# Fitting a minibinder to a bacterial START domain

The target is a bacterial protein annotated as containing a START domain of the coenzyme Q-binding protein COQ10 type. Its site is a largely hydrophobic surface formed by a helical stretch, neighbouring loops and a few strand residues. The binder has 69 residues and meets it with two helices.

Target sequence: MSEKIAVKGDWLVHADRAAVYAIISDFERMPEHFPRIAHAMKLLKREGQLLTLEAQAASFGKYFPKVKIKLEVELLPDRGYRCQTHNLSFNTRGDEELLLSDAPEGTRIEYTYYVALQYPLFLPLYAWLTRKLALPFWKHSFIDRLEEILNPQPR

Starting binder: GEEARRRRRRVFRLFLRAVRKLIKEVEEVLKDDDDDDDDDDDGDDRFQYYYNEAQFLFNQFPELWKRAR

Backbone model:
């Protein structure tokens, strides 16, 4: 088993936990909720709280418009989810966990992305790049979007 | 053999050059956006672009290394 480094995000959304969970757990509507992350999503299999899905990823931009990702999701009712991803186009894998808890002004989101490399000599550098590049993208594309959905601003 | 060692050294040098180039580009992007972490301008899209490059680079090295053996 390869070494792993946990890269963590910690954010607040100004909505109650049930409302947040209802959005983040609805993976089939991810293209509607989070268009910067997915263009399309198809549910392949559901076994209780376990979902297998295939996404057409949006996060690779105009240079890689047809990236397909397989997701294995474990829903944690009202608490979040765990997700394993397999990027079928580039044969890379991801492992992530998102956990919700109550906060005085809304819901706290603790996001963890586990980075690993087959040759771990460069793993600390890769983890640093993940913190500096991927976390801001995830905040913008997921957390800020979630806030917009749950607290729409008047024009 | 000695030829295999020369190929591995060349692969490693090319990889290190790519890593240095990526780090330089990342440092420039981070300096341009250092004042506003929650800004939803196009800066975060460039972050994902360079992170995608990092993912390719660090996950392709094992394949390049195997082919040089």
């Amino acid at each position: 088993m390869s070494e792993k480094i946990a890269v963590k995000g910690d954010w607040l959304v100004h909505a109650d936990r049930a409302a947040v969970y209802a959005i983040i757990s609805d993976f089939e509507r991810m293209p509607e909720h989070f268009p910067r992350i997915a263009h399309a999503m198809k549910l392949l299999k559901r076994e209780g709280q376990l979902l297998t899905l295939e996404a057409q990823a949006a996060s690779f931009g105009k240079y890689f418009p047809k990236v397909k990702i397989k997701l294995e999701v474990e829903l944690l009712p009202d608490r979040g989810y765990r997700c394993q991803t397999h990027n079928l186009s580039f044969n890379t894998r991801g492992d992530e966990e998102l956990l919700l808890s109550d906060a005085p002004e809304g819901t706290r989101i603790e996001y963890t992305y586990y980075v690993a490399l087959q040759y771990p000599l460069f793993l600390p550098l890769y983890a640093w790049l993940t913190r500096k590049l991927a976390l801001p993208f995830w905040k913008h594309s997921f957390i800020d979007r979630l806030e917009e959905i749950l607290n729409p601003q008047p024009r | 053999g000695e030829e295999a060692r020369r190929r591995r050294r060349r692969v490693f040098r090319l990889f290190l050059r790519a890593v240095r180039k990526l780090i330089k580009e990342v440092e420039e992007v981070l300096k341009d956006d250092d004042d506003d972490d929650d800004d939803d301008d196009d800066g975060d899209d460039r972050f994902q672009y360079y992170y995608n490059e990092a993912q390719f680079l660090f996950n392709q090295f094992p394949e390049l290394w195997k082919r040089a053996r």

All structures here are computed, and each outcome reflects how a predicted interface is rated, with nothing measured. Each candidate adds binder mutations to the working design, the best so far, and is compared with it.

## The second helix and the target's loops

What happens with Asp44 to Ala and Phe56 to Met?

Result: The candidate ranks lower. In the second helix, Ala44 touches target Arg36 and Phe137, whereas aspartate lay against His140. Met56 keeps target Phe90 but loses Phe64. Losing aromatic packing may hurt, but the whole pose also shifts, blurring the cause.

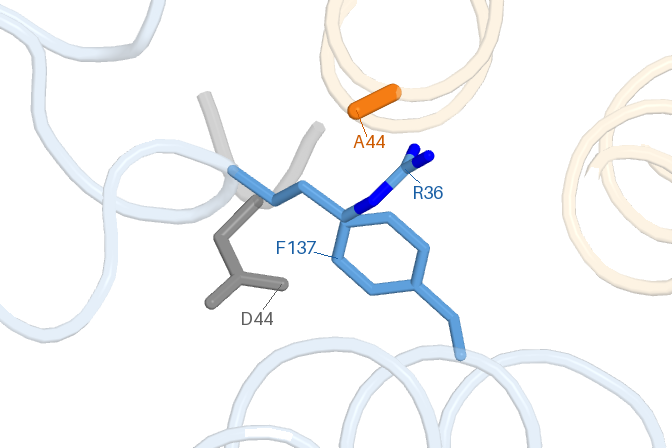
Asp44 to Ala near target Arg36 and Phe137, with the old binder laid onto the new pose (old side chain gray, new orange, target residues blue). Each close-up shows one of several predicted models, with close polar atoms joined by dashes; only those that persist from model to model count as bonds in the text.

How do Asn52 to Gln and Trp65 to Tyr fare?

Result: The modelled interface improves, and both join the working design. Asn52 hydrogen-bonded to the backbone of target Ser59 and touched Phe60. The longer glutamine bonds to the backbone of Ala58, Phe60 and Gly61, suggesting a better reach to this loop. Tyr65 grazes target Tyr119, where tryptophan had no stable partner.

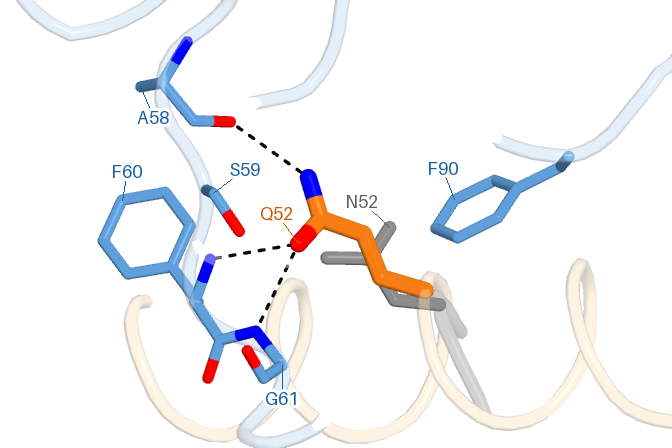
Asn52 to Gln beside target Ala58, Ser59, Phe60 and Gly61.

What about Ile23 to Met, Tyr49 to Phe, Tyr51 to Leu and Glu53 to Gln?

Result: This ranks far lower, with no reliable placement of the binder. Ile23 touched target Leu125, Tyr49 lay against Phe60 and Gly61, and Glu53 met Tyr63. Binder Tyr51 nestled among target Tyr126, Leu129, Thr130, Leu133 and Ala134, hydrogen-bonding to Thr130. Leucine lacks both its ring and its hydroxyl, making that mutation a plausible suspect.

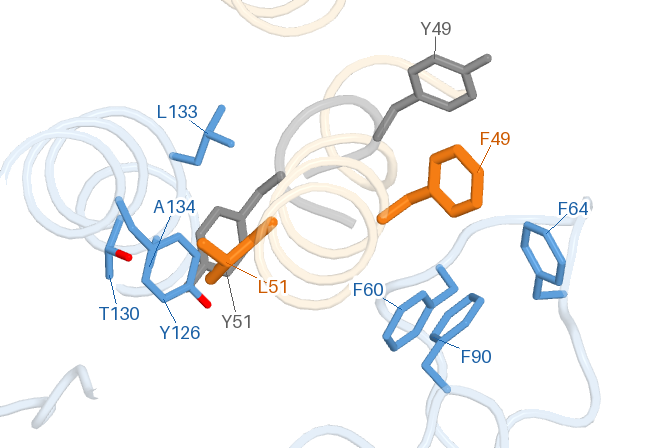
Tyr51 to Leu and Tyr49 to Phe, with target Phe60, Tyr126, Thr130 and Leu133.

What does Asp44 to Ala do alongside Phe47 to Arg?

Result: The pair ranks higher and is carried forward. Arg47 preserves phenylalanine's packing on target Leu133 and Pro136 and adds a hydrogen bond to the Lys132 backbone, as its long stem and polar tip allow. Ala44 still touches target His140 but gives up a hydrogen bond to it, contact with Phe137 and a salt bridge to Arg36. Binder Asp41 now supplies such a bridge, perhaps compensating.

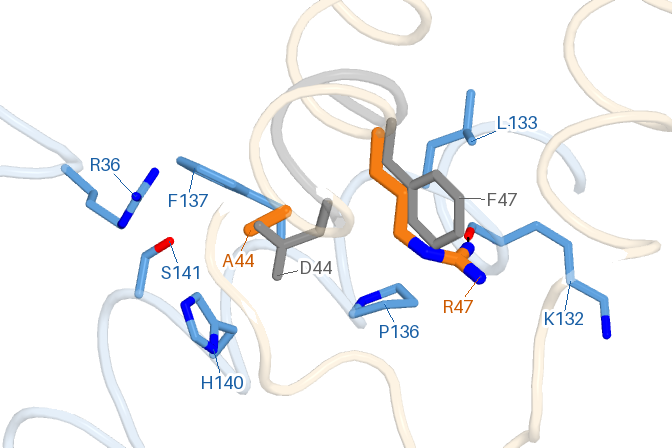
Phe47 to Arg and Asp44 to Ala, near target Arg36, Lys132, Leu133, Pro136 and His140.

## The first helix and its surroundings

How does the interface respond to Val26 to Ala and Pro62 to Asn?

Result: The ranking is essentially unchanged, and the working design stays. Ala26, in the first helix, loses valine's packing on target Trp128, Leu129 and Leu133. Asn62 only brushes target Gln118 and Tyr119, which proline rested on. Binder Leu30 and Tyr50 pick up Leu133, possibly offsetting the losses.

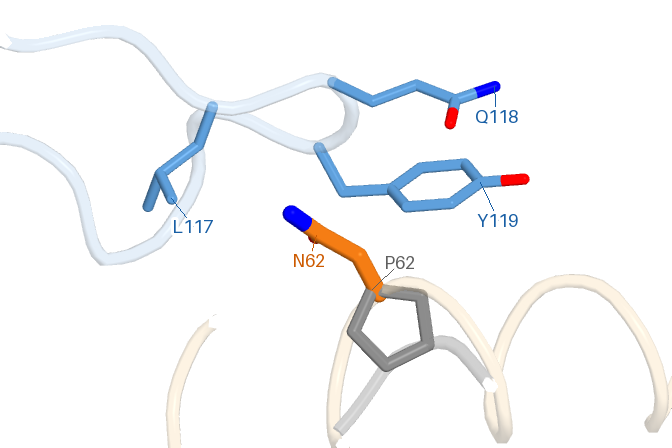
Pro62 to Asn beside target Leu117, Gln118 and Tyr119.

What follows from Ile23 to Ala and Tyr49 to Lys?

Result: The modelled interface deteriorates. Ala23 no longer reaches target Leu125, and binder Phe58 loses target Leu129. Lys49 touches target Phe60, as tyrosine did. Thinner hydrophobic packing is a possible cause, though the two mutations cannot be separated.

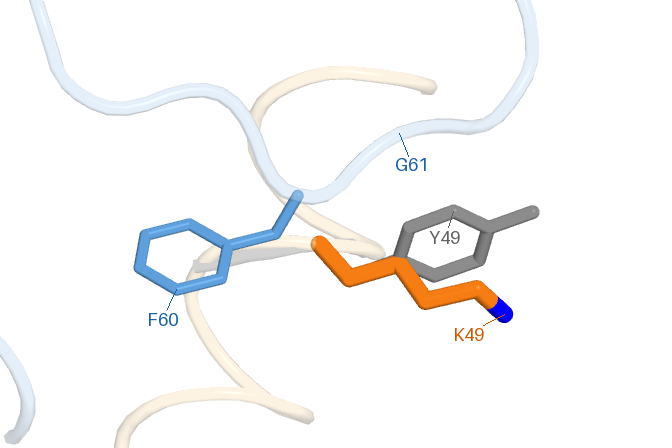
Tyr49 to Lys next to target Phe60 and Gly61.

Do Leu22 to Ile and Asp40 to Asn make a difference?

Result: They rank lower. Ile22 sits against target Leu129, which leucine only skimmed, while position 40 has marginal contact with target His140 either way. These contacts do not explain the drop.

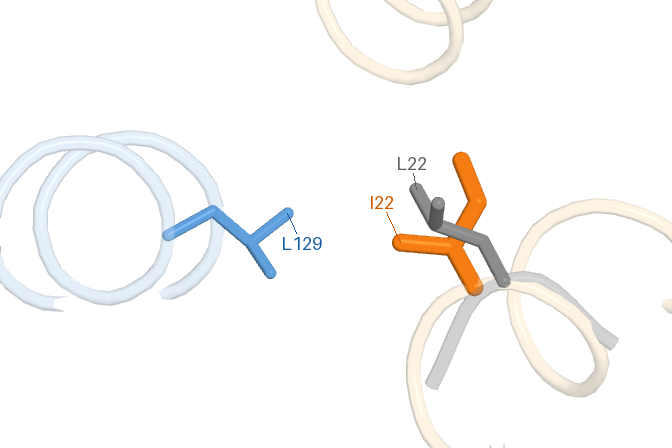
Leu22 to Ile beside target Leu129.

What comes of Leu30 to Arg, Asp39 to Gln, Gln48 to Asp and Tyr51 to Lys?

Result: The ranking falls steeply, and the binder's position becomes uncertain. Leu30 lay on target Trp128 and Lys132, the backbone of loop residue Asp39 bonded to His140, and Gln48 touched Phe137. Lys51 would put a charge in tyrosine's mostly hydrophobic pocket, and Asp48 another beside an aromatic ring. Either could be costly.

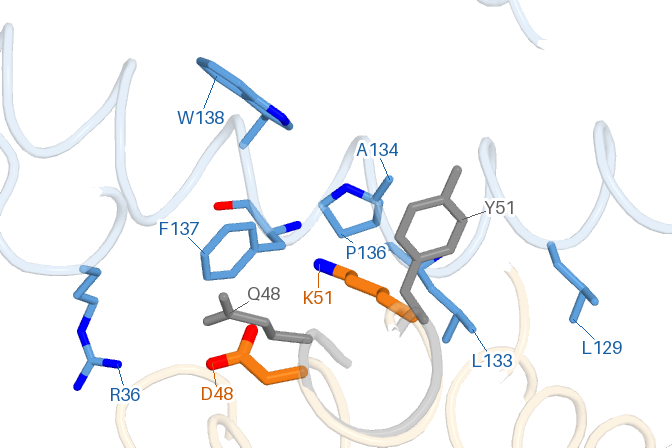
Tyr51 to Lys and Gln48 to Asp, laid onto the earlier design's pose, near target Leu129, Leu133, Ala134 and Phe137.

And Leu16 to Met with Asp38 to Tyr?

Result: The candidate ranks about level and is not adopted. Met16 settles against target Phe122, which leucine only grazed. In the binder's loop, Tyr38 reaches target Pro136, whereas aspartate had no lasting contact. Extra packing at these edges seems to add little.

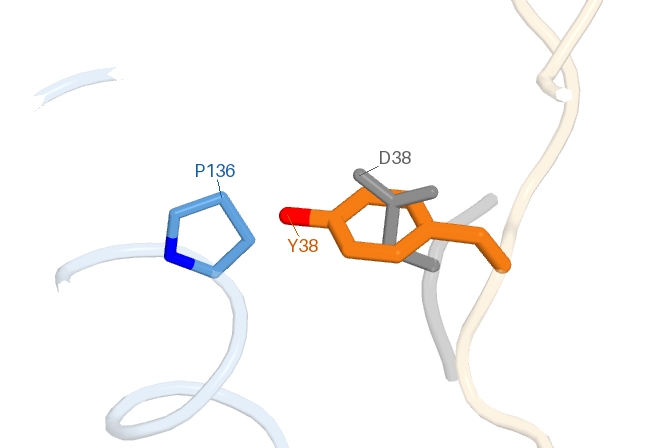
Asp38 to Tyr beside target Pro136.

## The second helix's tip and the hydrophobic centre

What is the effect of Phe58 to Met, Asn59 to Gln, Pro62 to Ala and Lys66 to Asp?

Result: The modelled interface improves, and all four enter the working design. Met58 keeps target Leu117, Phe122 and Tyr126 but releases Leu125 and Leu129. Gln59 retains target Thr92 and reaches Asn91, giving up asparagine's hydrogen bond to Tyr126. Ala62 preserves proline's contacts with target Gln118 and Tyr119 and is generally more comfortable in a helix.

Asp66 hydrogen-bonds to that same pair, where lysine had no steady partner, and binder Gln55 gains bonds to target Tyr113 and Tyr126. These polar links may outweigh the lost packing, but no single mutation can take the credit.

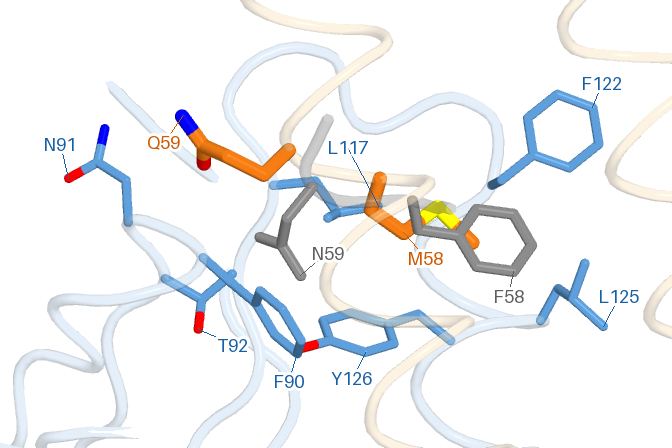
Phe58 to Met and Asn59 to Gln, with target Asn91, Thr92, Leu117, Phe122 and Tyr126.

Where do Phe12 to Ile, Leu30 to Asn, Tyr51 to Val and Met58 to Val lead?

Result: The candidate ranks far lower and has no convincing pose. Phe12 covered target Leu121 and Phe122, Leu30 met Trp128 and Lys132, and Met58 reached Leu117, Phe122 and Tyr126. The replacements are smaller or more polar, and Val51 cannot reproduce tyrosine's bond to target Thr130. The hydrophobic face is probably left underfilled.

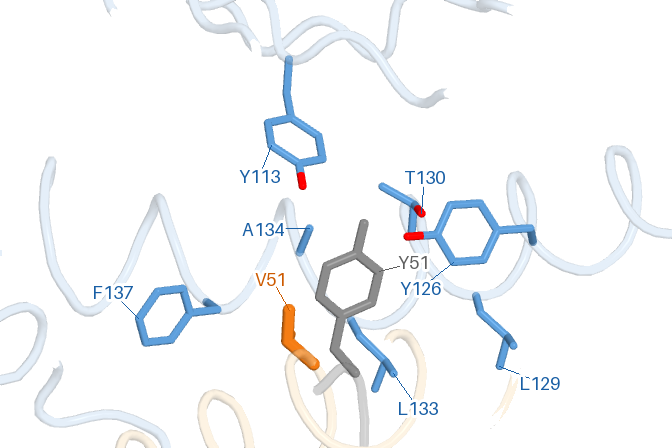
Tyr51 to Val among target Tyr126, Leu129, Thr130, Leu133 and Ala134.

How about Ala44 to Thr, Asp45 to Gln, Glu63 to Tyr and Asp66 to Gly?

Result: The modelled interface deteriorates sharply, leaving no dependable pose. Ala44 touched target His140. Asp45 formed a salt bridge with target Arg36, Glu63 bonded to Asn91, and Asp66 bonded to Gln118 and Tyr119. Removing these carboxylates plausibly loosens both ends of the second helix.

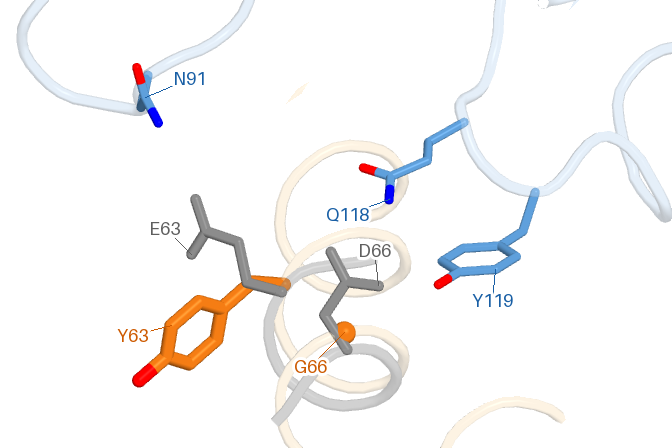
Asp66 to Gly and Glu63 to Tyr, laid onto the earlier design's pose, near target Asn91, Gln118 and Tyr119.

## The middle of the second helix

What do Gln48 to Leu and Gln55 to Leu bring?

Result: A lower ranking. Position 48 still touches target Phe137. Leu55 lies against target Phe90 and Tyr126 but cannot make glutamine's hydrogen bonds to Tyr113 and Tyr126. Binder Gln59 and Glu63 also lose target Asn91. This spot appears to prefer a polar partner for the tyrosine hydroxyls.

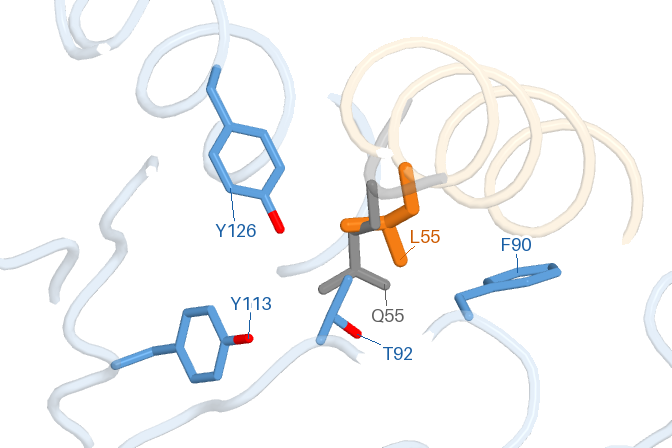
Gln55 to Leu among target Phe90, Thr92, Tyr113 and Tyr126.

What if Gln55 to Leu is paired with Ile23 to Val?

Result: This pairing ranks far lower. Leu55, now against target Thr92 and Tyr126, again forfeits glutamine's hydrogen bonds, and the links to target Asn91 again vanish. The shorter Val23 keeps only a glancing contact with target Leu125, which may compound the loss.

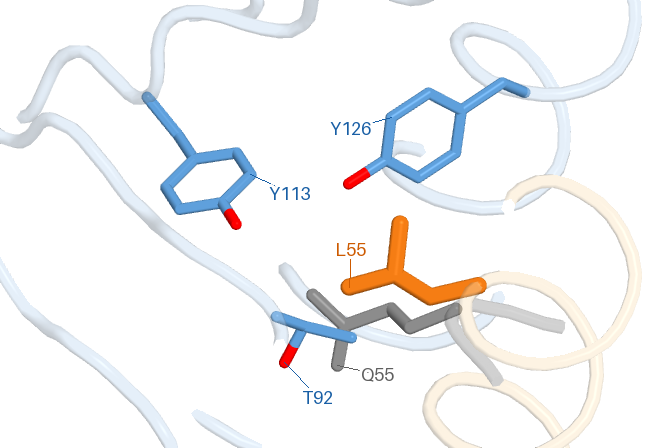
Gln55 to Leu beside target Thr92, Tyr113 and Tyr126.

## Around target Trp128 and Lys132

How do Phe15 to Ile, Val26 to Phe, Leu30 to Tyr and Gln59 to Leu compare?

Result: They rank far lower, and the binder cannot be placed with confidence. Phe15 rested on target Phe122, and Gln59 met the polar Asn91 and Thr92, less natural partners for leucine. Val26 and Leu30 shared target Trp128, where two new rings might crowd the interface.

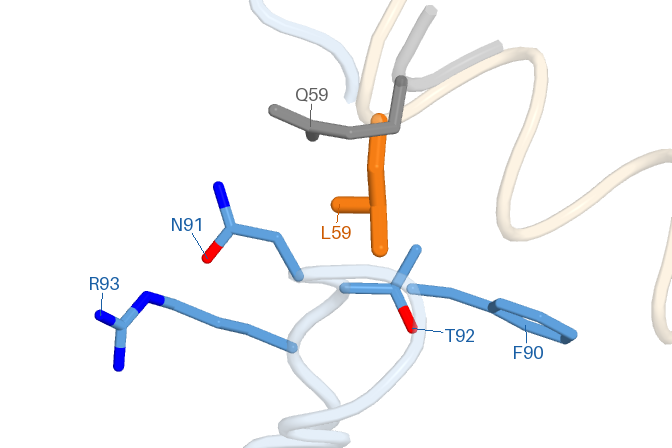
Gln59 to Leu, laid onto the earlier design's pose, near target Phe90, Asn91, Thr92 and Arg93.

What happens with Leu30 to Thr and Gln48 to Tyr?

Result: The modelled interface deteriorates. Thr30 loses target Trp128 and only skims Lys132 and Leu133, while Tyr48 keeps glutamine's contact with Phe137. Binder Asp33 gains a salt bridge to target Lys132, but this apparently cannot offset the reduced packing and lost hydrogen bonds to target Tyr113 and Asn91.

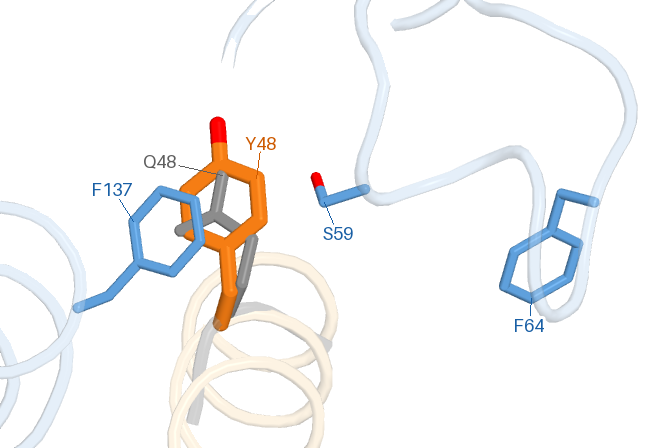
Gln48 to Tyr near target Ser59, Phe64 and Phe137.

What about Val26 to Tyr, Leu30 to His, Tyr49 to Lys and Ala62 to Ser?

Result: The ranking drops heavily, with no trustworthy pose. Rings again replace the aliphatic pair facing target Trp128 and may fit poorly. Tyr49 had been lying against target Tyr63 and Phe64, and Ala62 against Gln118 and Tyr119, so the blame cannot be localised.

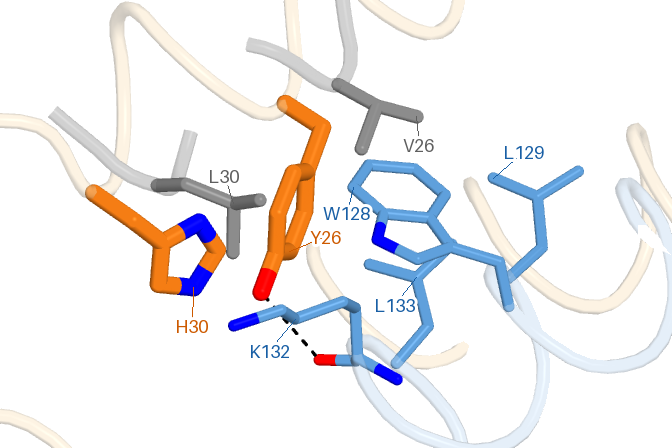
Val26 to Tyr and Leu30 to His, facing target Trp128, Leu129, Lys132 and Leu133.

## What this target wants

The best design carries Asp44 to Ala, Phe47 to Arg, Asn52 to Gln, Phe58 to Met, Asn59 to Gln, Pro62 to Ala, Trp65 to Tyr and Lys66 to Asp. It ranks far higher than the start, and its interface is predicted with confidence.

Final binder: GEEARRRRRRVFRLFLRAVRKLIKEVEEVLKDDDDDDDDDDDGADRRQYYYQEAQFLMQQFAELYDRAR

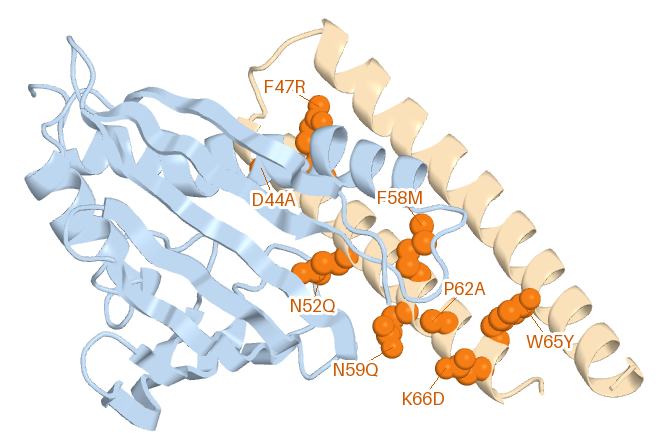
The whole final complex, with the target pale blue, the binder pale orange and side chains that differ from the start as orange spheres.

The predictions favor a hydrophobic centre with well-placed polar partners. Binder Tyr51 fills the pocket around target Thr130, and Met58 meets Leu117, Phe122 and Tyr126. From the first helix, Phe12 and Phe15 cover target Phe122, while aliphatic Ile23, Val26 and Leu30 follow Leu125 and Trp128. Binder Tyr49, Gln52 and Phe56 lie against the target's aromatic loop residues.

On the polar side, the predictions favor glutamine at binder position 55 for target Tyr113 and Tyr126, and Arg47 for the target's Lys132 backbone. Acidic residues suit both ends of the second helix: binder Asp41 and Asp45 for target Arg36, Glu63 for Asn91, and Asp66 for Gln118 and Tyr119.

Because mutations always come in groups, individual preferences remain inferences. The predictions argue against replacing binder Tyr51 or Leu30, shortening Ile23, putting leucine at 55 or a ring at 26, and stripping away the interface's carboxylates.